Scientist: The target is a MULE transposase domain-containing protein from Harpellales fungi, possibly just one domain of it, and the binder is a 90-residue minibinder.

Target sequence: MFESVCNEMKILTNDKSTYIVDYFSKFGNIKALITLKCMLSNISSAKSLHLDSTFKIDKANYPVIVAGVSDINRYFIHMALAVVSLDNKHSYAWLLETMLKELQNFNLLFNIKNIVADGAQQISNAIKKVLPLASRTNC

Starting binder: DKETEEKFLKSLNDPNNVMKVKIKKYDDYYDVDLSLVRKDEDEDIKLGRFRIGIPLSFASRRELKLIIRLLASALGLKNSDNVEFEFEDN

The predicted pose of the binder on its target:
């Protein structure tokens, strides 16, 4: 079911079509990265990358991670959405790695020097692994 | 907490329950409210509320339903068709 939905949405038809960049589904562990190509291109004018898991549910896991950028005027611009079954370092690392790979596929430069996120350890660990040269700002 | 997660998953996948999703469109996002509702009773279990901020002028109702079914699957819902959608106008 999850895989069939992901396969249906994986086909990119134009810059403004919502699509799934990639997904992971093993042993009940689910990850999907959802974006539009035109949203990914916002990276080139960006100063900071924001990661935010603000969705609350009764389960102690936040199944939605929002990735966005801020420009020189500090307006927040959404770039991608991740759906995850586990809110851990592996999910954040997977999100970052998957996003960077897709940016490379479109020849988009990732020149972000600062990551804005809450102080959760799983986010810090993922940033250290995937983007070791980036600075961190807690929000 | 493994016991709390197991109780949540049992409730989520109980055939007497249904996930009810209310979706309200704003200019640049959707407001999504998820509830677990007992079919024979008025009692709700509120799962949460979140905003999907991808430019939604390009997202169809079908695409939004698919995204929400992905979310339900990530929460542990085994039957992704056991979701009821309600779209509210502004």
């Amino acid at each position: 079911m999850f895989e069939s939905v992901c396969n249906e949405m994986k086909i990119l038809t134009n810059d403004k079509s919502t699509y799934i960049v990639d997904y992971f589904s093993k042993f009940g562990n689910i990850k999907a990265l959802i974006t539009l190509k035109c949203m990914l291109s916002n990276i080139s004018s960006a100063k900071s990358l924001h990661l935010d898991s603000t969705f609350k549910i009764d389960k102690a896991n936040y199944p939605v991670i929002v990735a966005g950028v801020s420009d020189i005027n500090r307006y927040f611009i959404h770039m991608a959405l991740a759906v995850v079954s586990l809110d851990n370092k592996h999910s954040y690392a997977w999100l970052l790695e998957t996003m960077l790979k897709e940016l490379q596929n479109f020849n988009l430069l990732f020149n972000i020097k600062n990551i804005v996120a809450d102080g959760a350890q799983q986010i810090s660990n993922a940033i250290k692994k995937v983007l070791p040269l980036a600075s961190r700002t807690n929000c | 907490d493994k016991e709390t997660e197991e109780k949540f998953l049992k409730s989520l996948n109980d055939p007497n329950n249904v996930m009810k999703v209310k979706i309200k469109k704003y200019d640049d996002y959707y407001d999504v409210d998820l509830s677990l509702v007992r079919k024979d009773e008025d009692e709700d279990i509120k799962l949460g509320r979140f905003r999907i901020g991808i430019p939604l002028s390009f997202a169809s109702r079908r695409e939004l339903k698919l995204i929400i079914r992905l979310l339900a699957s990530a929460l542990g819902l085994k039957n992704s068709d056991n979701v009821e959608f309600e779209f509210e106008d502004n």

What does the site look like?

Colleague: It is largely hydrophobic, spanning the target's N-terminal helix, several strands and neighboring loops. The binder's second helix lies along it, with Leu66 and Leu70 against the target's Val5, and Arg62 in a salt bridge with the target's Glu8. All the structures and binding outcomes here come from computation, and none is a measurement.

Scientist: The first round changes the binder's Thr4 to Ala and Ser57 to Tyr. How does it fare?

Colleague: It ranks better and becomes the running best. Neither position, in the first helix and a loop respectively, holds a lasting target contact before or after, and binder Phe8 leaves target Lys59. The contacts don't explain the gain.

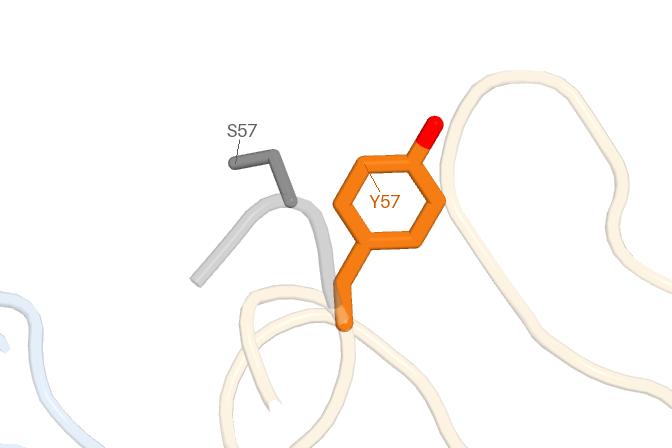
Ser57 to Tyr, with the old binder overlaid on the new pose, the old side chain gray and the new one orange; target residues, blue in close-ups, are too distant to appear. Only one of the repeated predictions is pictured each time, with dashes for its possible hydrogen bonds; the text counts only contacts that most of the models share.

Scientist: What about Gly53 to Val with Leu66 to Lys?

Colleague: Computed binding goes down sharply. In the binder's third strand, position 53 trades a backbone hydrogen bond to target His78 for side-chain contact. Lys66 keeps the target's Met9 but loses Val5, and the salt bridge disappears. A charge probably suits that greasy patch poorly, though either substitution could be responsible.

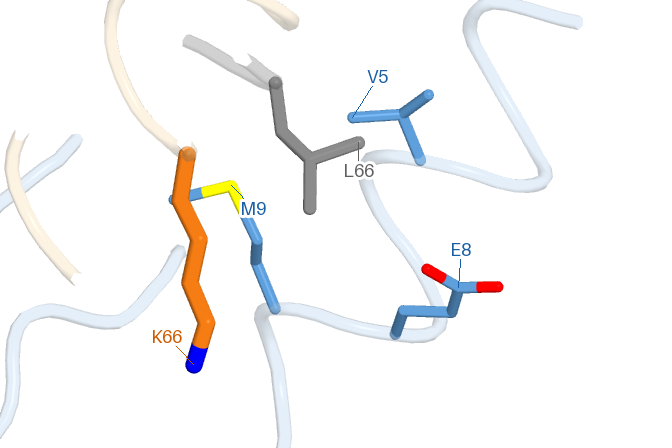
Leu66 to Lys, with target Val5, Glu8 and Met9.

Scientist: And Ala4 to Arg, Arg49 to Lys and Phe58 to Ile?

Colleague: The design ranks about level, so the running best stays. Position 4 remains off the interface, and position 49 still only grazes target Phe55. In the binder's loop, Phe58 rests against target Leu36, whereas Ile just brushes it, Lys16 and Thr18. A smaller hydrophobic residue seems tolerable here in this pose.

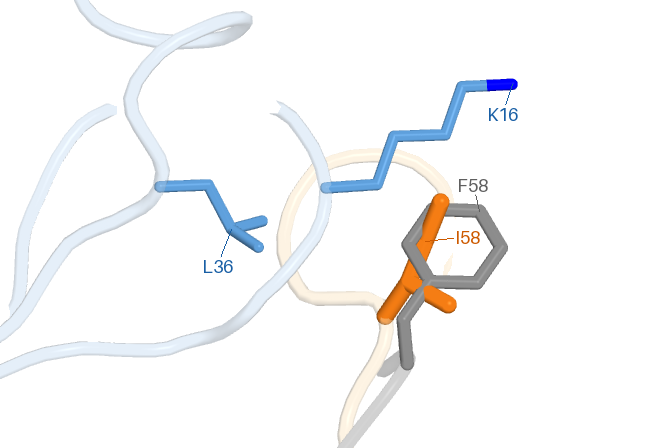
Phe58 to Ile, with target Lys16 and Leu36.

Scientist: Suppose we make Leu47 to Val, Leu70 to Ala and Leu75 to Tyr.

Colleague: That scores far below the running best, with no reliable placement of the binder. Leu47 is peripheral, but Leu70 covers the target's Phe2, Val5 and Cys6, and Leu75 meets its Ile57 and Pro63. Alanine may leave a hollow, and tyrosine may crowd its neighbors.

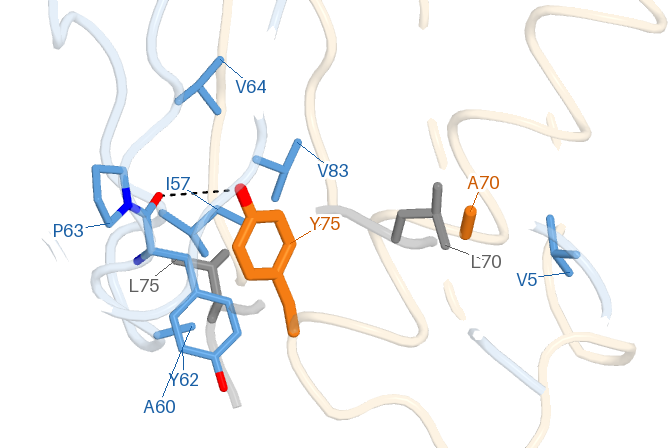
Leu70 to Ala and Leu75 to Tyr, with target residues including Val5, Ile57 and Pro63.

Scientist: How do Phe8 to Leu, Gly48 to Ala and Arg51 to Lys do?

Colleague: They are predicted to destabilize the complex greatly. Position 8 loses target Ile57, and position 51 loses a faint touch on target His78. Ala48 now presses against the target's Phe55 and Ile57, so added contact need not bring a gain. The binder's third strand may have little room there.

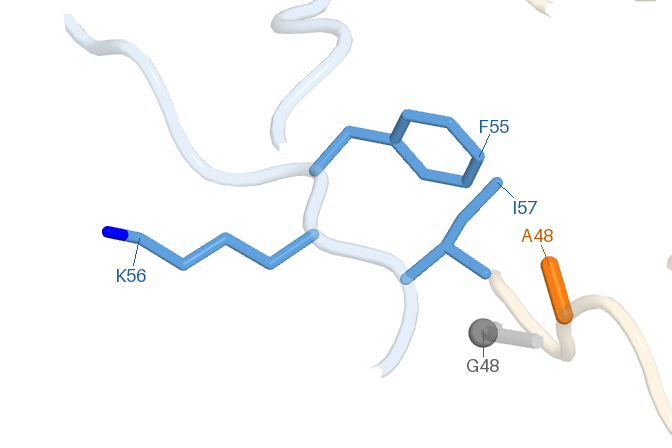
Gly48 to Ala, with target Phe55, Lys56 and Ile57.

Scientist: What happens with Glu63 to Met and Leu66 to Ile?

Colleague: The pair ranks worse. The binder settles differently, with both positions turned toward the target's Thr18 and Ile34. Its second helix loses the salt bridge and the contacts from positions 66 and 70 to target Val5. The new contacts apparently fail to make up for that.

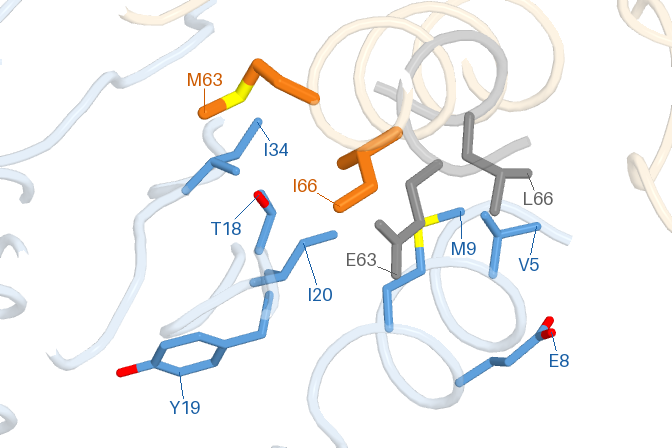
Leu66 to Ile and Glu63 to Met, with target residues including Val5, Met9, Thr18 and Ile34.

Scientist: Take Phe8 to Leu again, with Phe58 to Ser.

Colleague: Computed binding goes down. Leu8 keeps its contact with target Ile57 this time, while Ser58 hardly reaches target Leu36. Since isoleucine seemed tolerated at 58, losing hydrophobic bulk is a plausible cause, though Leu8 may contribute.

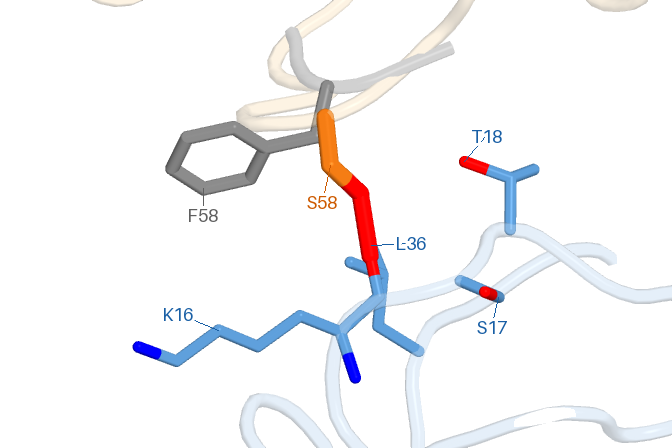
Phe58 to Ser, with target Lys16, Ser17, Thr18 and Leu36.

Scientist: What do Phe50 to Gly and Ser73 to Phe give?

Colleague: A design that ranks far better, and both are carried forward. On the second helix, Ser73 meets only target Phe2, while phenylalanine also covers Met1, a good hydrophobic match. Gly50 gives up close contact with target Phe55, but the binder repositions: its Ile52 takes up that ring, and its Arg49 forms a backbone hydrogen bond with target Ile57. Removing bulk may let the strand approach, but neither substitution can be credited alone.

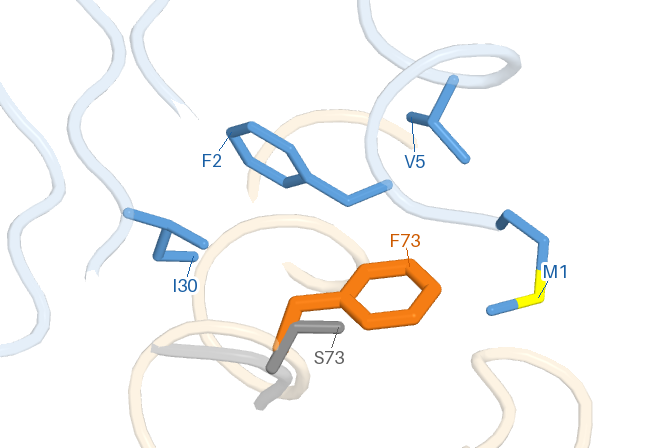
Ser73 to Phe, with target Met1, Phe2, Val5 and Ile30.

Scientist: From there, Leu34 to Ile and Ala74 to Tyr?

Colleague: Computed binding goes down steeply, and the binder finds no dependable position. Leu34, in its second strand, touches target Phe55, and Ala74 sits against target Ile30. Tyrosine may be too large for that space, or isoleucine's branching may disturb the strand's fit.

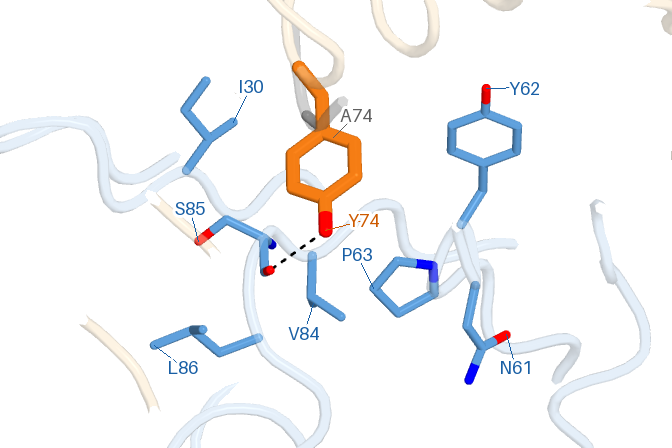
Ala74 to Tyr, with target residues including Ile30, Pro63 and Val84.

Scientist: How about Arg62 to Lys, Leu66 to Glu and Leu75 to Ile?

Colleague: They score far below the running best. Lys62 keeps the charge but not the salt bridge, and Glu66 puts a negative charge near target Glu8, probably repelling it. Ile75 retains leucine's partners. Elsewhere, binder Tyr57 loses the contacts it has by now made with target Met39 and His78.

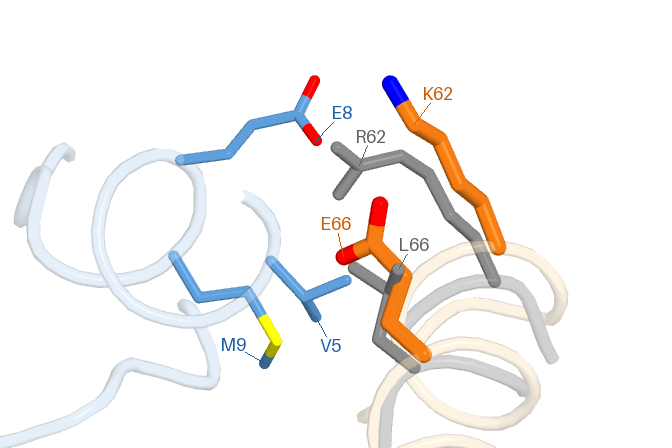
Leu66 to Glu and Arg62 to Lys, with target Val5, Glu8 and Met9.

Scientist: And Gly48 to Met with Ile67 to Val?

Colleague: That is predicted to destabilize the complex. Met48 reaches the target's Ile57 and Asp58, and Val67 adds its Met9 while keeping Ile34. However, binder Arg49 loses its backbone hydrogen bond. As with alanine, a side chain at 48 may hinder the strand's fit.

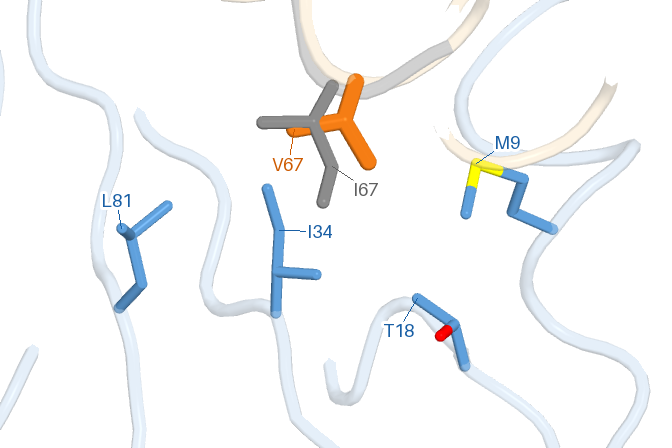
Ile67 to Val, with target Met9, Thr18, Ile34 and Leu81.

Scientist: What of Phe8 to Ile and Met19 to Leu?

Colleague: The result ranks worse. Ile8 still meets target Asp58, and position 19, in the first strand, loses only a glancing contact with target Ile57. Those small differences explain little, but the hydrogen bonds from binder Arg49 and Tyr57 to the target's backbone also vanish, suggesting an indirect effect.

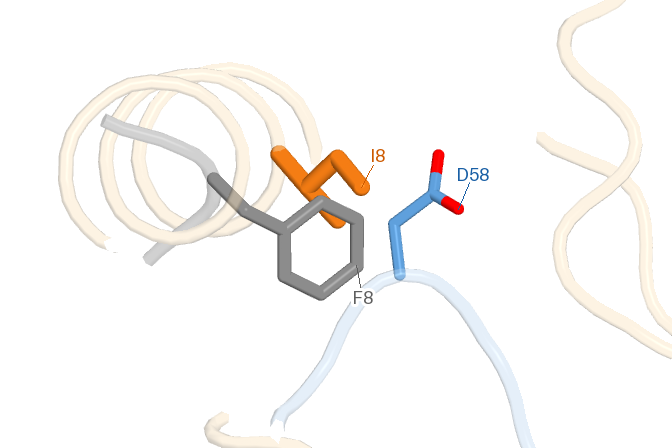
Phe8 to Ile, with the old binder overlaid on the new pose and target Asp58 drawn.

Scientist: Where do Ala59 to Asn and Glu63 to Tyr land?

Colleague: They score below the running best. Glu63 now hydrogen-bonds to both the side chain and backbone of target Thr18, and tyrosine exchanges that for contact with target Met9. In the binder's loop, Asn59 loses a light touch on Thr18, and Phe58 loses its backbone bond to it. That polar network probably helps anchor the binder.

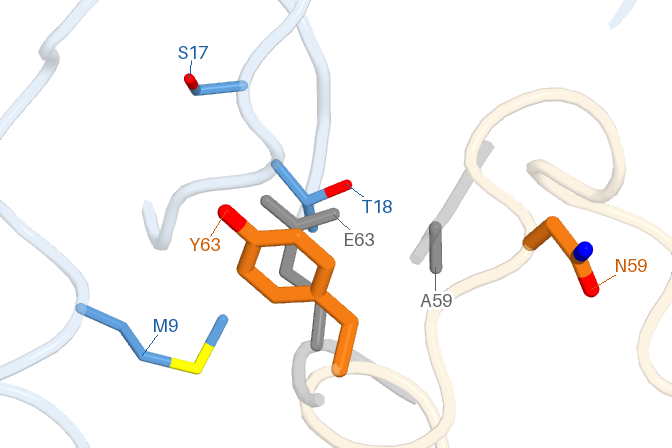
Glu63 to Tyr and Ala59 to Asn, with target Met9, Ser17 and Thr18.

Scientist: Consider Gly50 to Ala and Glu63 to Asp.

Colleague: Computed binding goes down, and the binder sits differently. Asp63 touches target Thr18 without the hydrogen bonds, perhaps because it is shorter. Ala50 contacts target Phe55 while binder Ile52 loses it, echoing the arrangement with phenylalanine at 50. Even a methyl group may be in the way there.

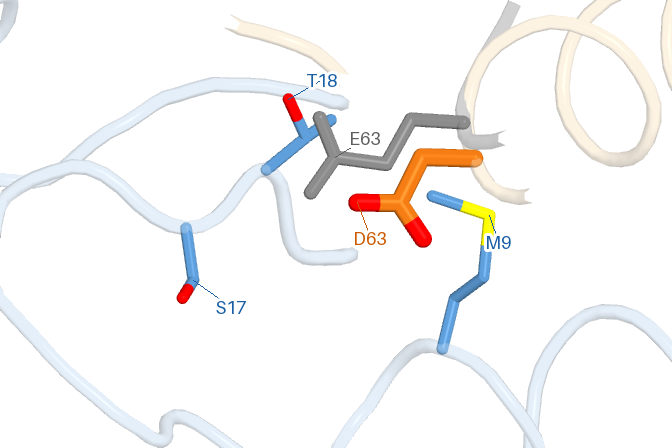
Glu63 to Asp, with target Met9, Ser17 and Thr18.

Scientist: What about Ile52 to Asn and Leu66 to Trp?

Colleague: This ranks far worse. Asn52 stays against target Phe55, but a polar amide is a poor partner for that ring. Trp66 leaves the target's Val5 and Glu8 for Thr18, Tyr19 and Ile20, keeping Met9. Together with lysine, isoleucine and glutamate, this suggests position 66 needs leucine's shape as well as its hydrophobicity, though none is tested alone.

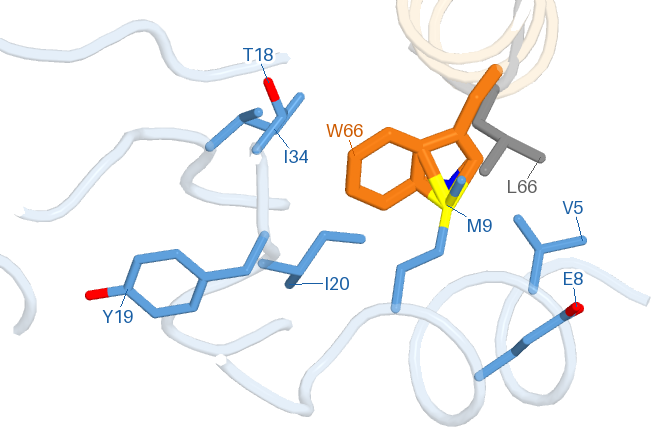
Leu66 to Trp, with target residues including Val5, Met9, Thr18 and Ile20.

Scientist: And Gly53 to Thr with Leu70 to Phe?

Colleague: The pair is predicted to destabilize the complex severely, leaving no trustworthy arrangement. Gly53 lies just beside target His78, where threonine, like valine, may not fit. Leu70 nestles among the target's Phe2, Val5 and Ile20, a space that phenylalanine may overfill and alanine underfill.

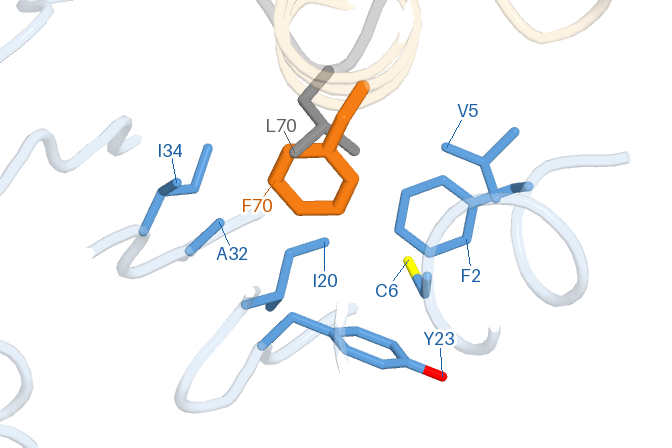
Leu70 to Phe, with target residues including Phe2, Val5, Cys6 and Ile20.

Scientist: How do Phe8 to His, Phe58 to Gln and Ala59 to Leu fare?

Colleague: They score far below the running best, and the binder's placement is again uncertain. Phe8 meets target Asp58, and Ala59 skims target Thr18. Binder Phe58 by now sits among the target's Ile34, Thr35, Leu36, Ala80 and Leu81. Glutamine, like serine, probably suits that mostly nonpolar surface poorly.

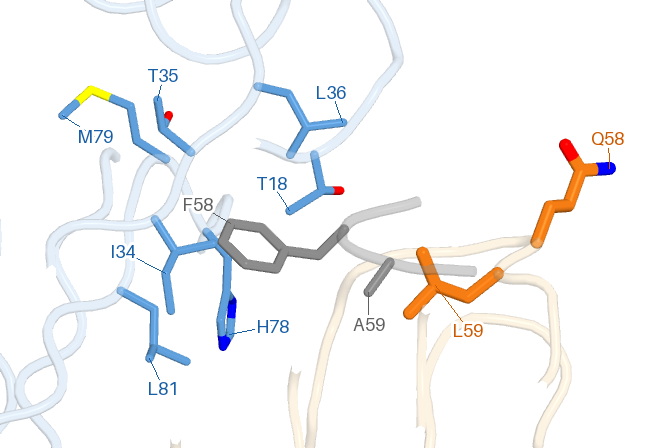
Phe58 to Gln and Ala59 to Leu, overlaid on the earlier design's pose, with target residues including Thr18, Ile34, Leu36 and Leu81.

Scientist: What about Asp1 to Ser, Lys25 to Val and Ile52 to Leu?

Colleague: Computed binding goes up, and all three are kept. Positions 1 and 25 stay away from the target, while Leu52 holds its Phe55 and adds Val64. Improved hydrophobic fit is a plausible reason, though the distant substitutions may matter too. Binder Arg49's backbone hydrogen bond is lost here as well, so it seems dispensable.

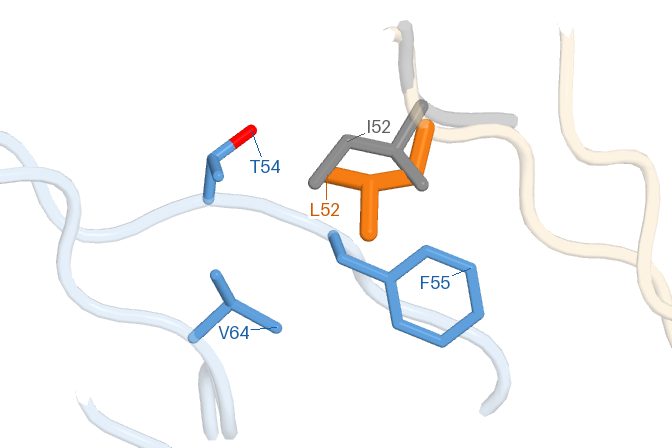
Ile52 to Leu, with target Thr54, Phe55 and Val64.

Scientist: Which design is best overall?

Colleague: That last one, which ranks far better than the start and has a confidently predicted interface. It carries Ser1, Ala4, Val25, Gly50, Leu52, Tyr57 and Phe73.

Final binder: SKEAEEKFLKSLNDPNNVMKVKIKVYDDYYDVDLSLVRKDEDEDIKLGRGRLGIPLYFASRRELKLIIRLLAFALGLKNSDNVEFEFEDN

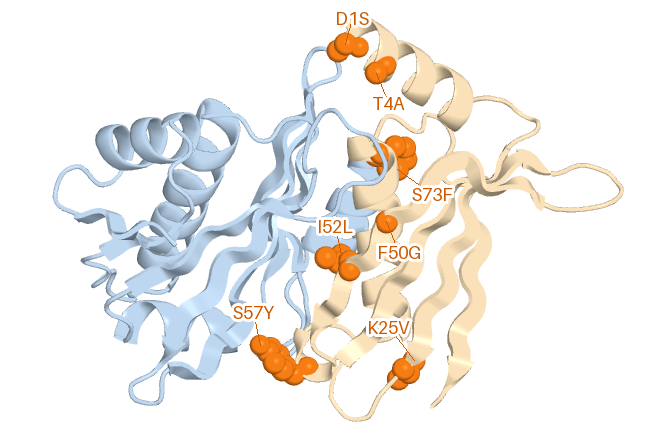
The whole final complex, with the target pale blue, the binder pale orange and side chains that differ from the start as orange spheres.

Scientist: So what does this target want from a binder?

Colleague: Every round combines substitutions, so individual preferences are inferences. The predictions favor a closely fitted hydrophobic face on the binder's second helix. Leu66, Leu70 and Phe73 cover the target's N-terminal helix, Ile67 meets its Met9 and Ile34, and Leu71 and Leu75 flank its Pro63, with small Ala74 against its Ile30 and Val84.

Beyond that helix, they favor binder Leu34 and Leu52 against target Phe55, Phe8 near target Ile57, Tyr57 by target Met39 and His78, and a large hydrophobic residue at 58. The favored polar anchors are binder Arg62 to target Glu8 and binder Glu63 to target Thr18.

They disfavor side chains at the binder's glycines 48, 50 and 53, charge or a different shape at 66, resizing 70, bulk at 74, polar residues at 52 and 58, and even conservative replacements at 62 and 63.